Designing a minibinder for a Listeria YwqI/YxiC family protein

The target is a YwqI/YxiC family protein from Listeria, or possibly one domain of it: MFSNMVQINAVVFFSTIASTKGQIDHFLDGKSSPPEITSHSMVLDGYIQRMQDFQKVLETYKTLLQKDIKTIQDTGQSMVDLDNSLLTGGGL

The starting design is a 68-residue minibinder: MSEAIKKLKKNRIETLKIYSSILDELEKEAEEGKKIDPKFAEWAIELIRGYKKTIKAKIDLLAILYSK

This is the structural model for those sequences.
Amino acid sequence: MFSNMVQINAVVFFSTIASTKGQIDHFLDGKSSPPEITSHSMVLDGYIQRMQDFQKVLETYKTLLQKDIKTIQDTGQSMVDLDNSLLTGGGL
Amino acid sequence: MSEAIKKLKKNRIETLKIYSSILDELEKEAEEGKKIDPKFAEWAIELIRGYKKTIKAKIDLLAILYSK
């Protein structure tokens, strides 16, 4: 019973990591260019600049999340490896 | 999973929620901008909604991992 629950949780855990990693890797991919603006007001130009600056913040944060997800993945794999080592010593 | 990693994930989720709130403000500004340039405003709104959906999906997935 606990072995089945551990296996189900591991499958869900790594599947969730893979899905999250895929979404993070494609975060901001294919960003579209703004349409050509026929009139330039200071309000619209300021809005465009703020949006572009925030896109840069999101891109930087994307890199941070990629590092975090890899750390979580490696930690989960280490826990699986430890469990396998203990099961070999403790009876399968 | 270590307690430090759980705290890091919680911090990352809270940061994503703040970014979603900033996108809410940008969307509201774009809605008001429809009076000035409706074509640009619609483009901005659709882009912002896409970013918010992506952020929400990441928050939900990380919350599941964190709640374990």

The target site is mostly helical. It includes a stretch from V12 to H26, loop residues from F27 to S41, and more helical surface from V43 to T75. The binder has two helices joined by a loop, and at first it has no reliable placement on the target. All structures and outcomes here are computed predictions, not measurements.

What happens with G33->L, in the binder's first helix? Glycine has no side chain, and the starting model is too uncertain to assign it any contacts.

Result: The candidate comes out ahead in the prediction and becomes the running best. L33 rests against the target's Y47. Leucine probably helps by covering that aromatic ring, and it may also steady the helix better than flexible glycine does.

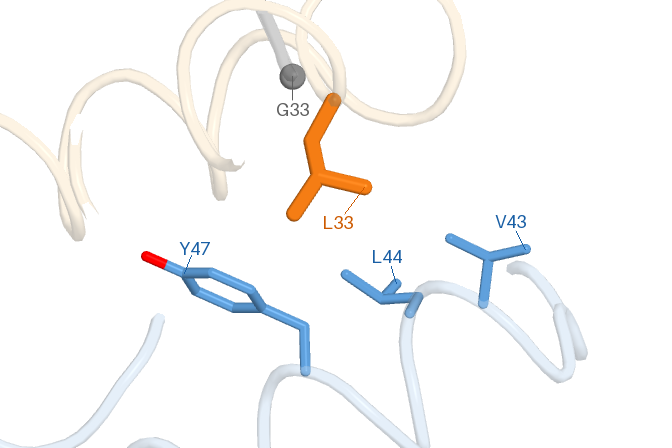
G33->L beside target V43, L44 and Y47, with the old residue in gray, the new one in orange and target residues in blue. These views use one predicted model apiece and draw its polar contacts as dashes; the discussion ignores those that don't recur across predictions.

How does L61->F fare in the binder's second helix? The leucine lies against target T20 and Q23.

Result: The ranking is essentially unchanged, so L61 stays. Phenylalanine meets the same residues, while binder F40 loses contact with target P34. The larger ring seems to gain little from these polar neighbors.

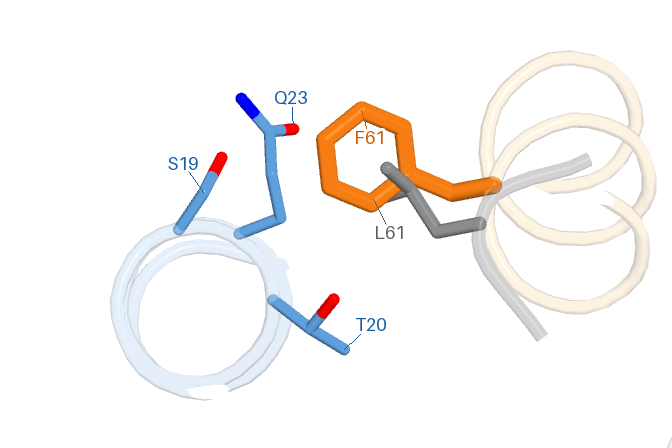
L61->F with target S19, T20 and Q23.

What does D37->L do in the binder's loop? The aspartate only grazes target I37, S39 and L44.

Result: The predicted effect is negative, and the mutation is dropped. The binder can no longer be placed with confidence. Although the target has hydrophobic residues nearby, a bulky, greasy side chain may disturb the turn between the binder's helices.

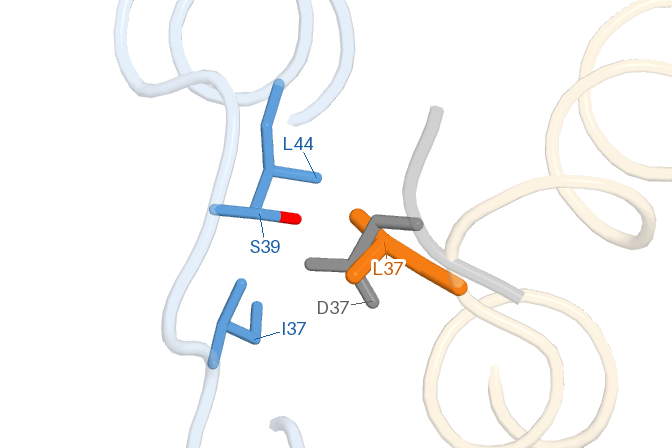
D37->L with target I37, S39 and L44.

What about L8->R, which adds a positive charge to the binder's first helix? The leucine sits against the target's acidic D68.

Result: This candidate is about level with the running best and is not kept. Arginine could in principle pair with D68, but it makes no lasting contact with the target. The leucine's contact appears to count for little.

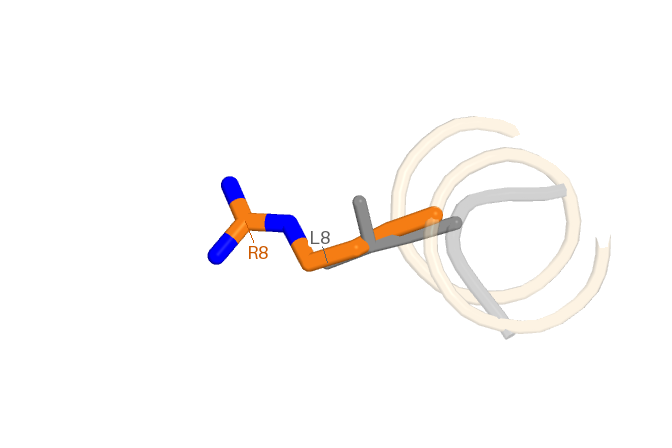
L8->R, with the old binder laid onto the new pose and no target residue near enough to draw.

How does the prediction respond to Y19->L? This tyrosine in the binder's first helix nestles among target F54, V57, L58 and Y61.

Result: It hardly moves, and Y19 remains. Leucine keeps F54 and Y61 but gives up V57 and L58. Hydrophobic contact with the target's aromatic rings may be enough at this position.

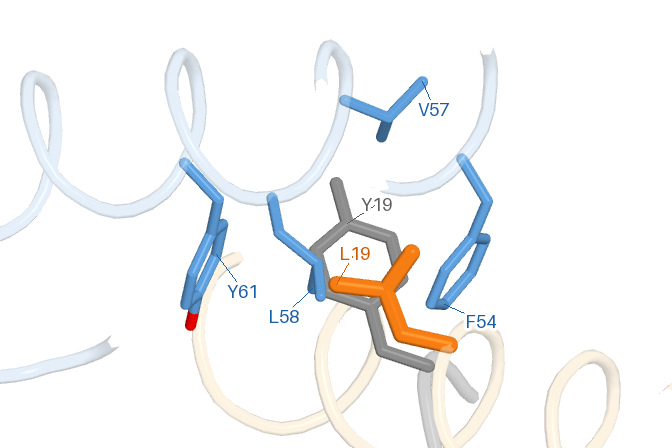
Y19->L among target F54, V57, L58 and Y61.

Back in the binder's loop, what comes of D37->A? It replaces the aspartate that skims target I37, S39 and L44 with a small, neutral residue.

Result: The predicted effect is neutral, so D37 is retained. Alanine touches target L44, and binder I36 parts from target V43. Since the charge is dispensable, leucine's setback here more likely comes from its bulk or greasiness.

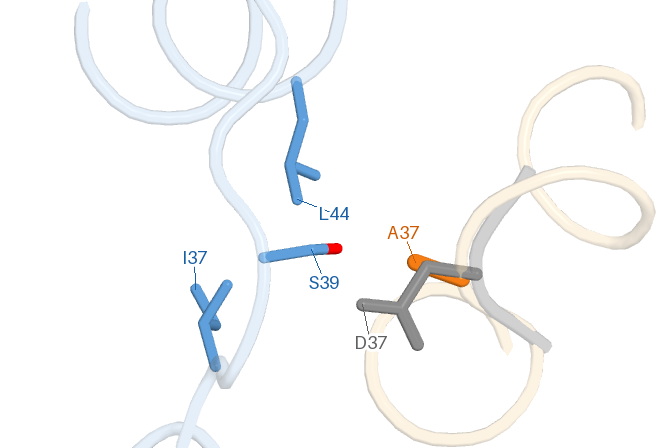
D37->A with target I37, S39 and L44.

Where does W43->V rank? This tryptophan in the binder's second helix lies along target S33, P34 and P35, and it hydrogen bonds to S32 and the backbone of S33.

Result: It ranks lower, and the tryptophan stays. The model no longer settles on a dependable binding arrangement. Valine has neither a flat ring to lay against prolines nor a side-chain hydrogen bond donor, and either loss could be responsible.

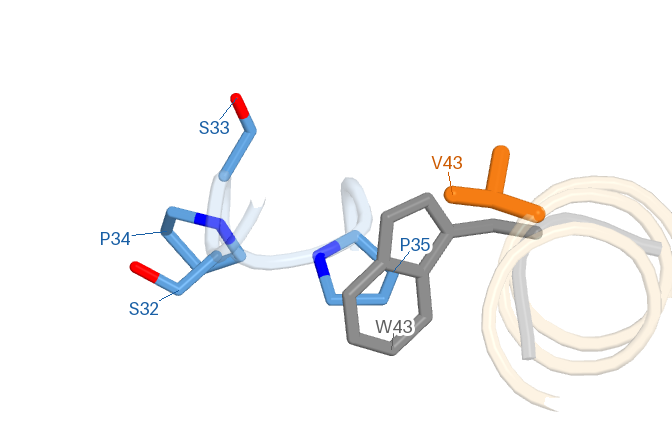
W43->V beside target S32, S33, P34 and P35.

What is the effect of I5->T, near the start of the binder? The isoleucine makes only faint contact with target T75.

Result: The two designs roughly tie, and the running best stands. The smaller, more polar threonine finds no consistent partner on the target, but there is probably little to lose here.

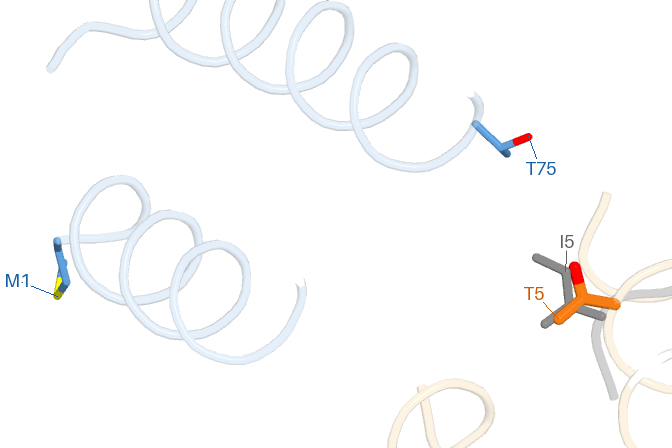
I5->T with target M1 and T75.

What if binder position 61 shrinks, through L61->V? The leucine's partners on the target are T20 and Q23.

Result: The prediction stays about where it is, and leucine is kept. Valine reaches only T20, while binder F40 picks up target I37. With phenylalanine and valine both tolerated, this position seems insensitive to the exact size of its hydrophobic side chain.

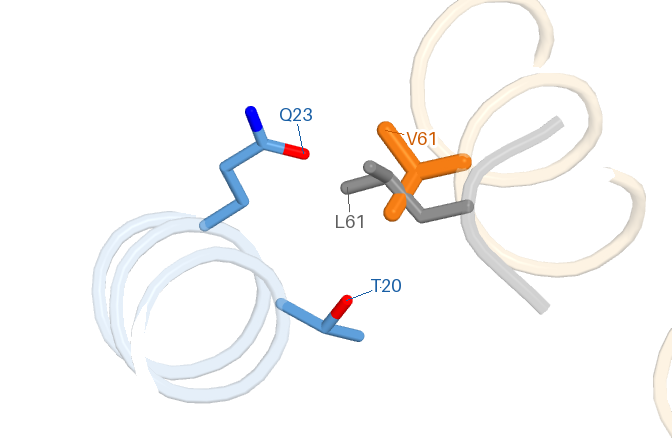
L61->V with target T20 and Q23.

How does A44->I play out in the binder's second helix? The alanine just reaches target Y47 and M51.

Result: The candidate comes out neither ahead nor behind and is set aside. Isoleucine makes fuller contact with both residues, and binder Y51 also meets M51, but binder L8 loses target D68. The contacts do not explain why the added packing brings no gain.

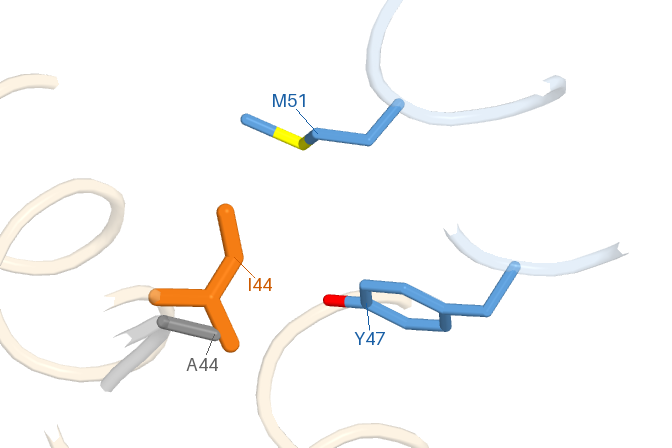
A44->I with target Y47 and M51.

What follows from L62->S, farther along the same helix? The leucine brushes target L65.

Result: There is no clear change in rank, so L62 remains. Serine has no stable target contact, and the surrounding interface shifts. Binder L16 and K58 gain target L65, and binder Y51 gains target F27. Meanwhile, binder L8, R12 and K58 lose target D68, Y61 and Q23, respectively. These changes may simply cancel.

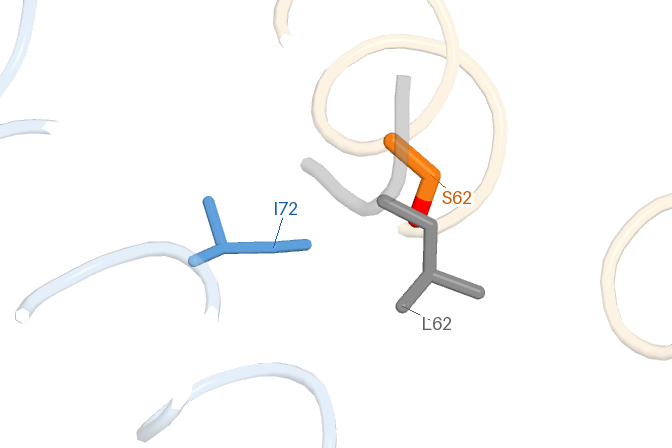
L62->S with target I72, the old binder laid onto the new pose.

What does T54->D do? It puts a negative charge in the middle of the binder's second helix, where the threonine leans on target F27.

Result: The candidate comes out far ahead in the prediction and is the new running best. Aspartate keeps the F27 contact and adds a hydrogen bond to the backbone of target L28. Elsewhere, binder K58 gains target F27, binder F40 trades target P34 for I37, and binder R12 stops packing against target D68. Loops often leave backbone NH groups exposed, and a carboxylate is a good acceptor for them, so the new bond plausibly helps fix the helix against the target's loop.

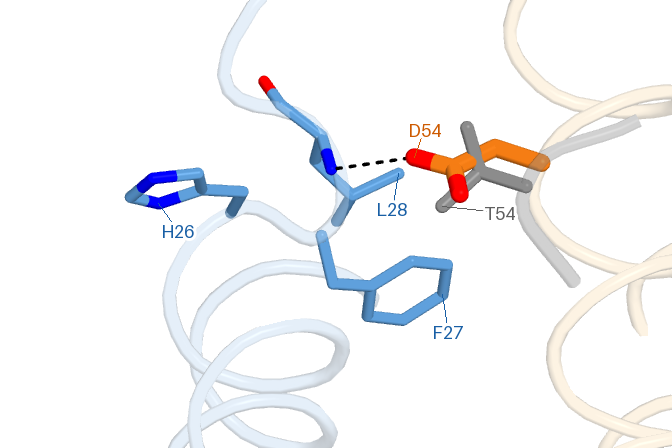
T54->D beside target H26, F27 and L28.

One helical turn along the binder, how does K58->I fare? The lysine lies across target Q23 and F27.

Result: The predicted effect is positive, and the mutation is carried forward. Isoleucine keeps those neighbors and adds target I24. A branched hydrophobic side chain probably suits I24 and F27 better than a flexible, charged one. Binder L16 also gains target L65 and binder A57 gains target Q23, while binder Y51 loses its packing against target Q55. The binder's D54 now hydrogen bonds to Q23 instead of the L28 backbone, so its value may not depend on one particular partner.

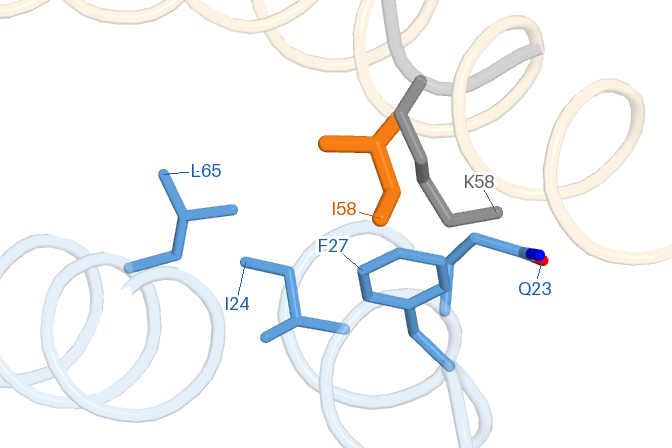
K58->I with target Q23, I24, F27 and L65.

What happens when Y51->F removes a hydroxyl from the binder's second helix? The tyrosine touches target L28 and L58 and hydrogen bonds to Q55.

Result: The candidate ranks alongside the running best, which keeps Y51. Phenylalanine cannot make the hydrogen bond, but it sits against L28, Q55 and L58, and binder L26 gains target M51. The hydroxyl seems optional, perhaps because water can satisfy Q55 about as well.

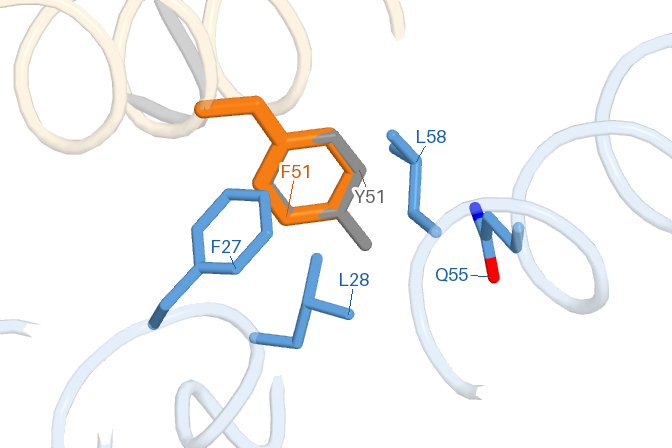
Y51->F with target F27, L28, Q55 and L58.

What about L26->F in the binder's first helix? The leucine contacts target Y47 and F54, and its backbone hydrogen bonds to Y47.

Result: The predicted effect is negligible, and L26 stays. Phenylalanine preserves those interactions and extends to target R50 and M51, while binder Y51 gains target F27. Leucine may already cover the useful part of this patch.

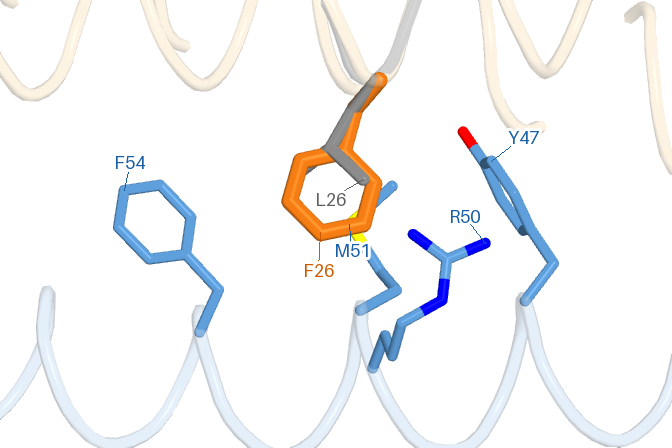
L26->F with target Y47, R50, M51 and F54.

How does E29->Q compare? This glutamate in the binder's first helix rests on target Y47 and forms a salt bridge with target R50.

Result: It comes out about even and is not adopted. Glutamine still touches Y47 and holds R50 through a hydrogen bond instead. A neutral polar partner apparently serves this arginine about as well as a charged one.

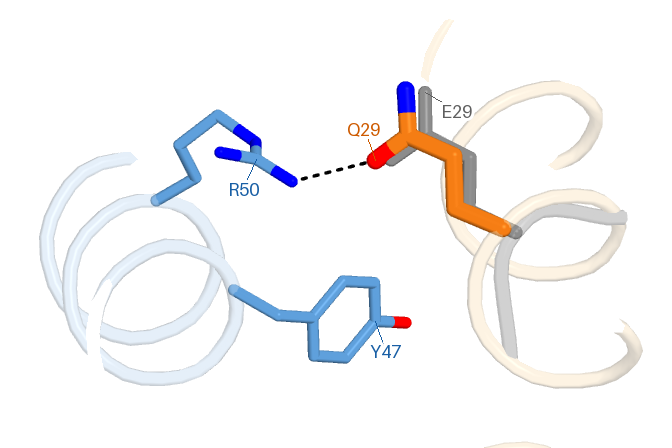
E29->Q with target Y47 and R50.

Where does K9->I land? The lysine, early in the binder's first helix, has no persistent contact with the target.

Result: The candidate ranks higher and becomes the running best. I9 settles against target I72, although binder R12 loses a backbone hydrogen bond to target Y61. The likely benefit is new hydrophobic contact at a spot that lysine leaves unused.

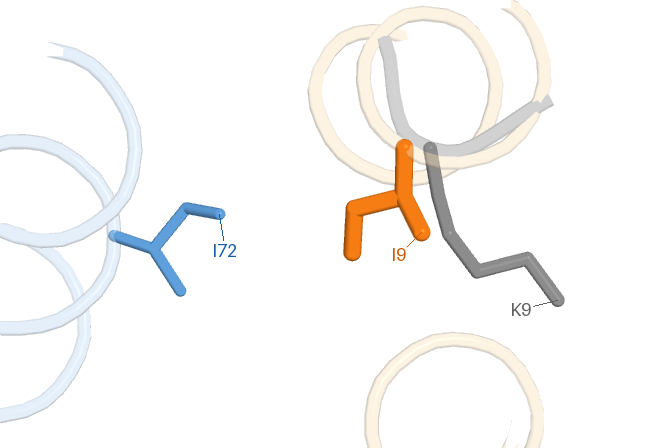
K9->I with target I72.

The best design overall carries G33->L, T54->D, K58->I and K9->I. It ranks far higher than the start, and its interface is predicted with confidence.

Its sequence is: MSEAIKKLIKNRIETLKIYSSILDELEKEAEELKKIDPKFAEWAIELIRGYKKDIKAIIDLLAILYSK

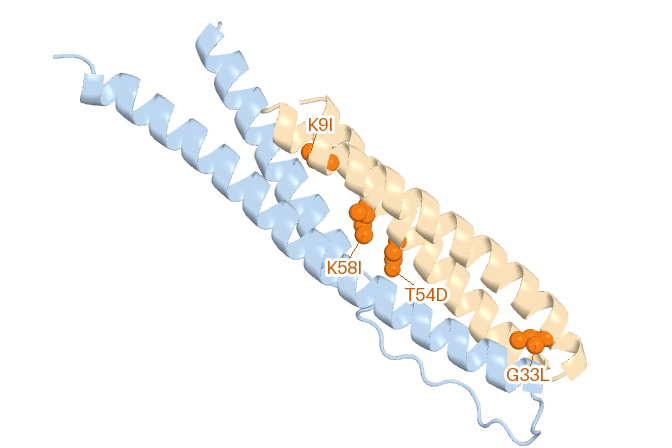
The whole final complex, with the target in pale blue, the binder in pale orange and the side chains that differ from the start as orange spheres.

The predictions favor a binder that offers this target a long hydrophobic face with a few well-placed polar groups. On the first helix, that means aliphatic side chains at position 9, against target I72, and position 33, against target Y47. Between them, binder L16, Y19, I22, L23 and L26 cover the target's surface around F54 and Y61. Binder R12 and E29 pair with target D68 and R50, though glutamine also serves at 29.

On the second helix, the predictions favor tryptophan at 43 for the target's S32 to P35 loop, aspartate at 54 to accept a hydrogen bond near target Q23 and L28, and isoleucine at 58 for target I24 and F27. Binder F40, an aromatic ring at 51, and L61 and L65 fill out the modeled face.

The changes to avoid are cutting binder W43 down to valine and putting leucine at loop position 37. Larger side chains at binder positions 26, 44 and 61 bring no predicted gain, so matching the chemistry of each target patch appears to matter more than adding bulk.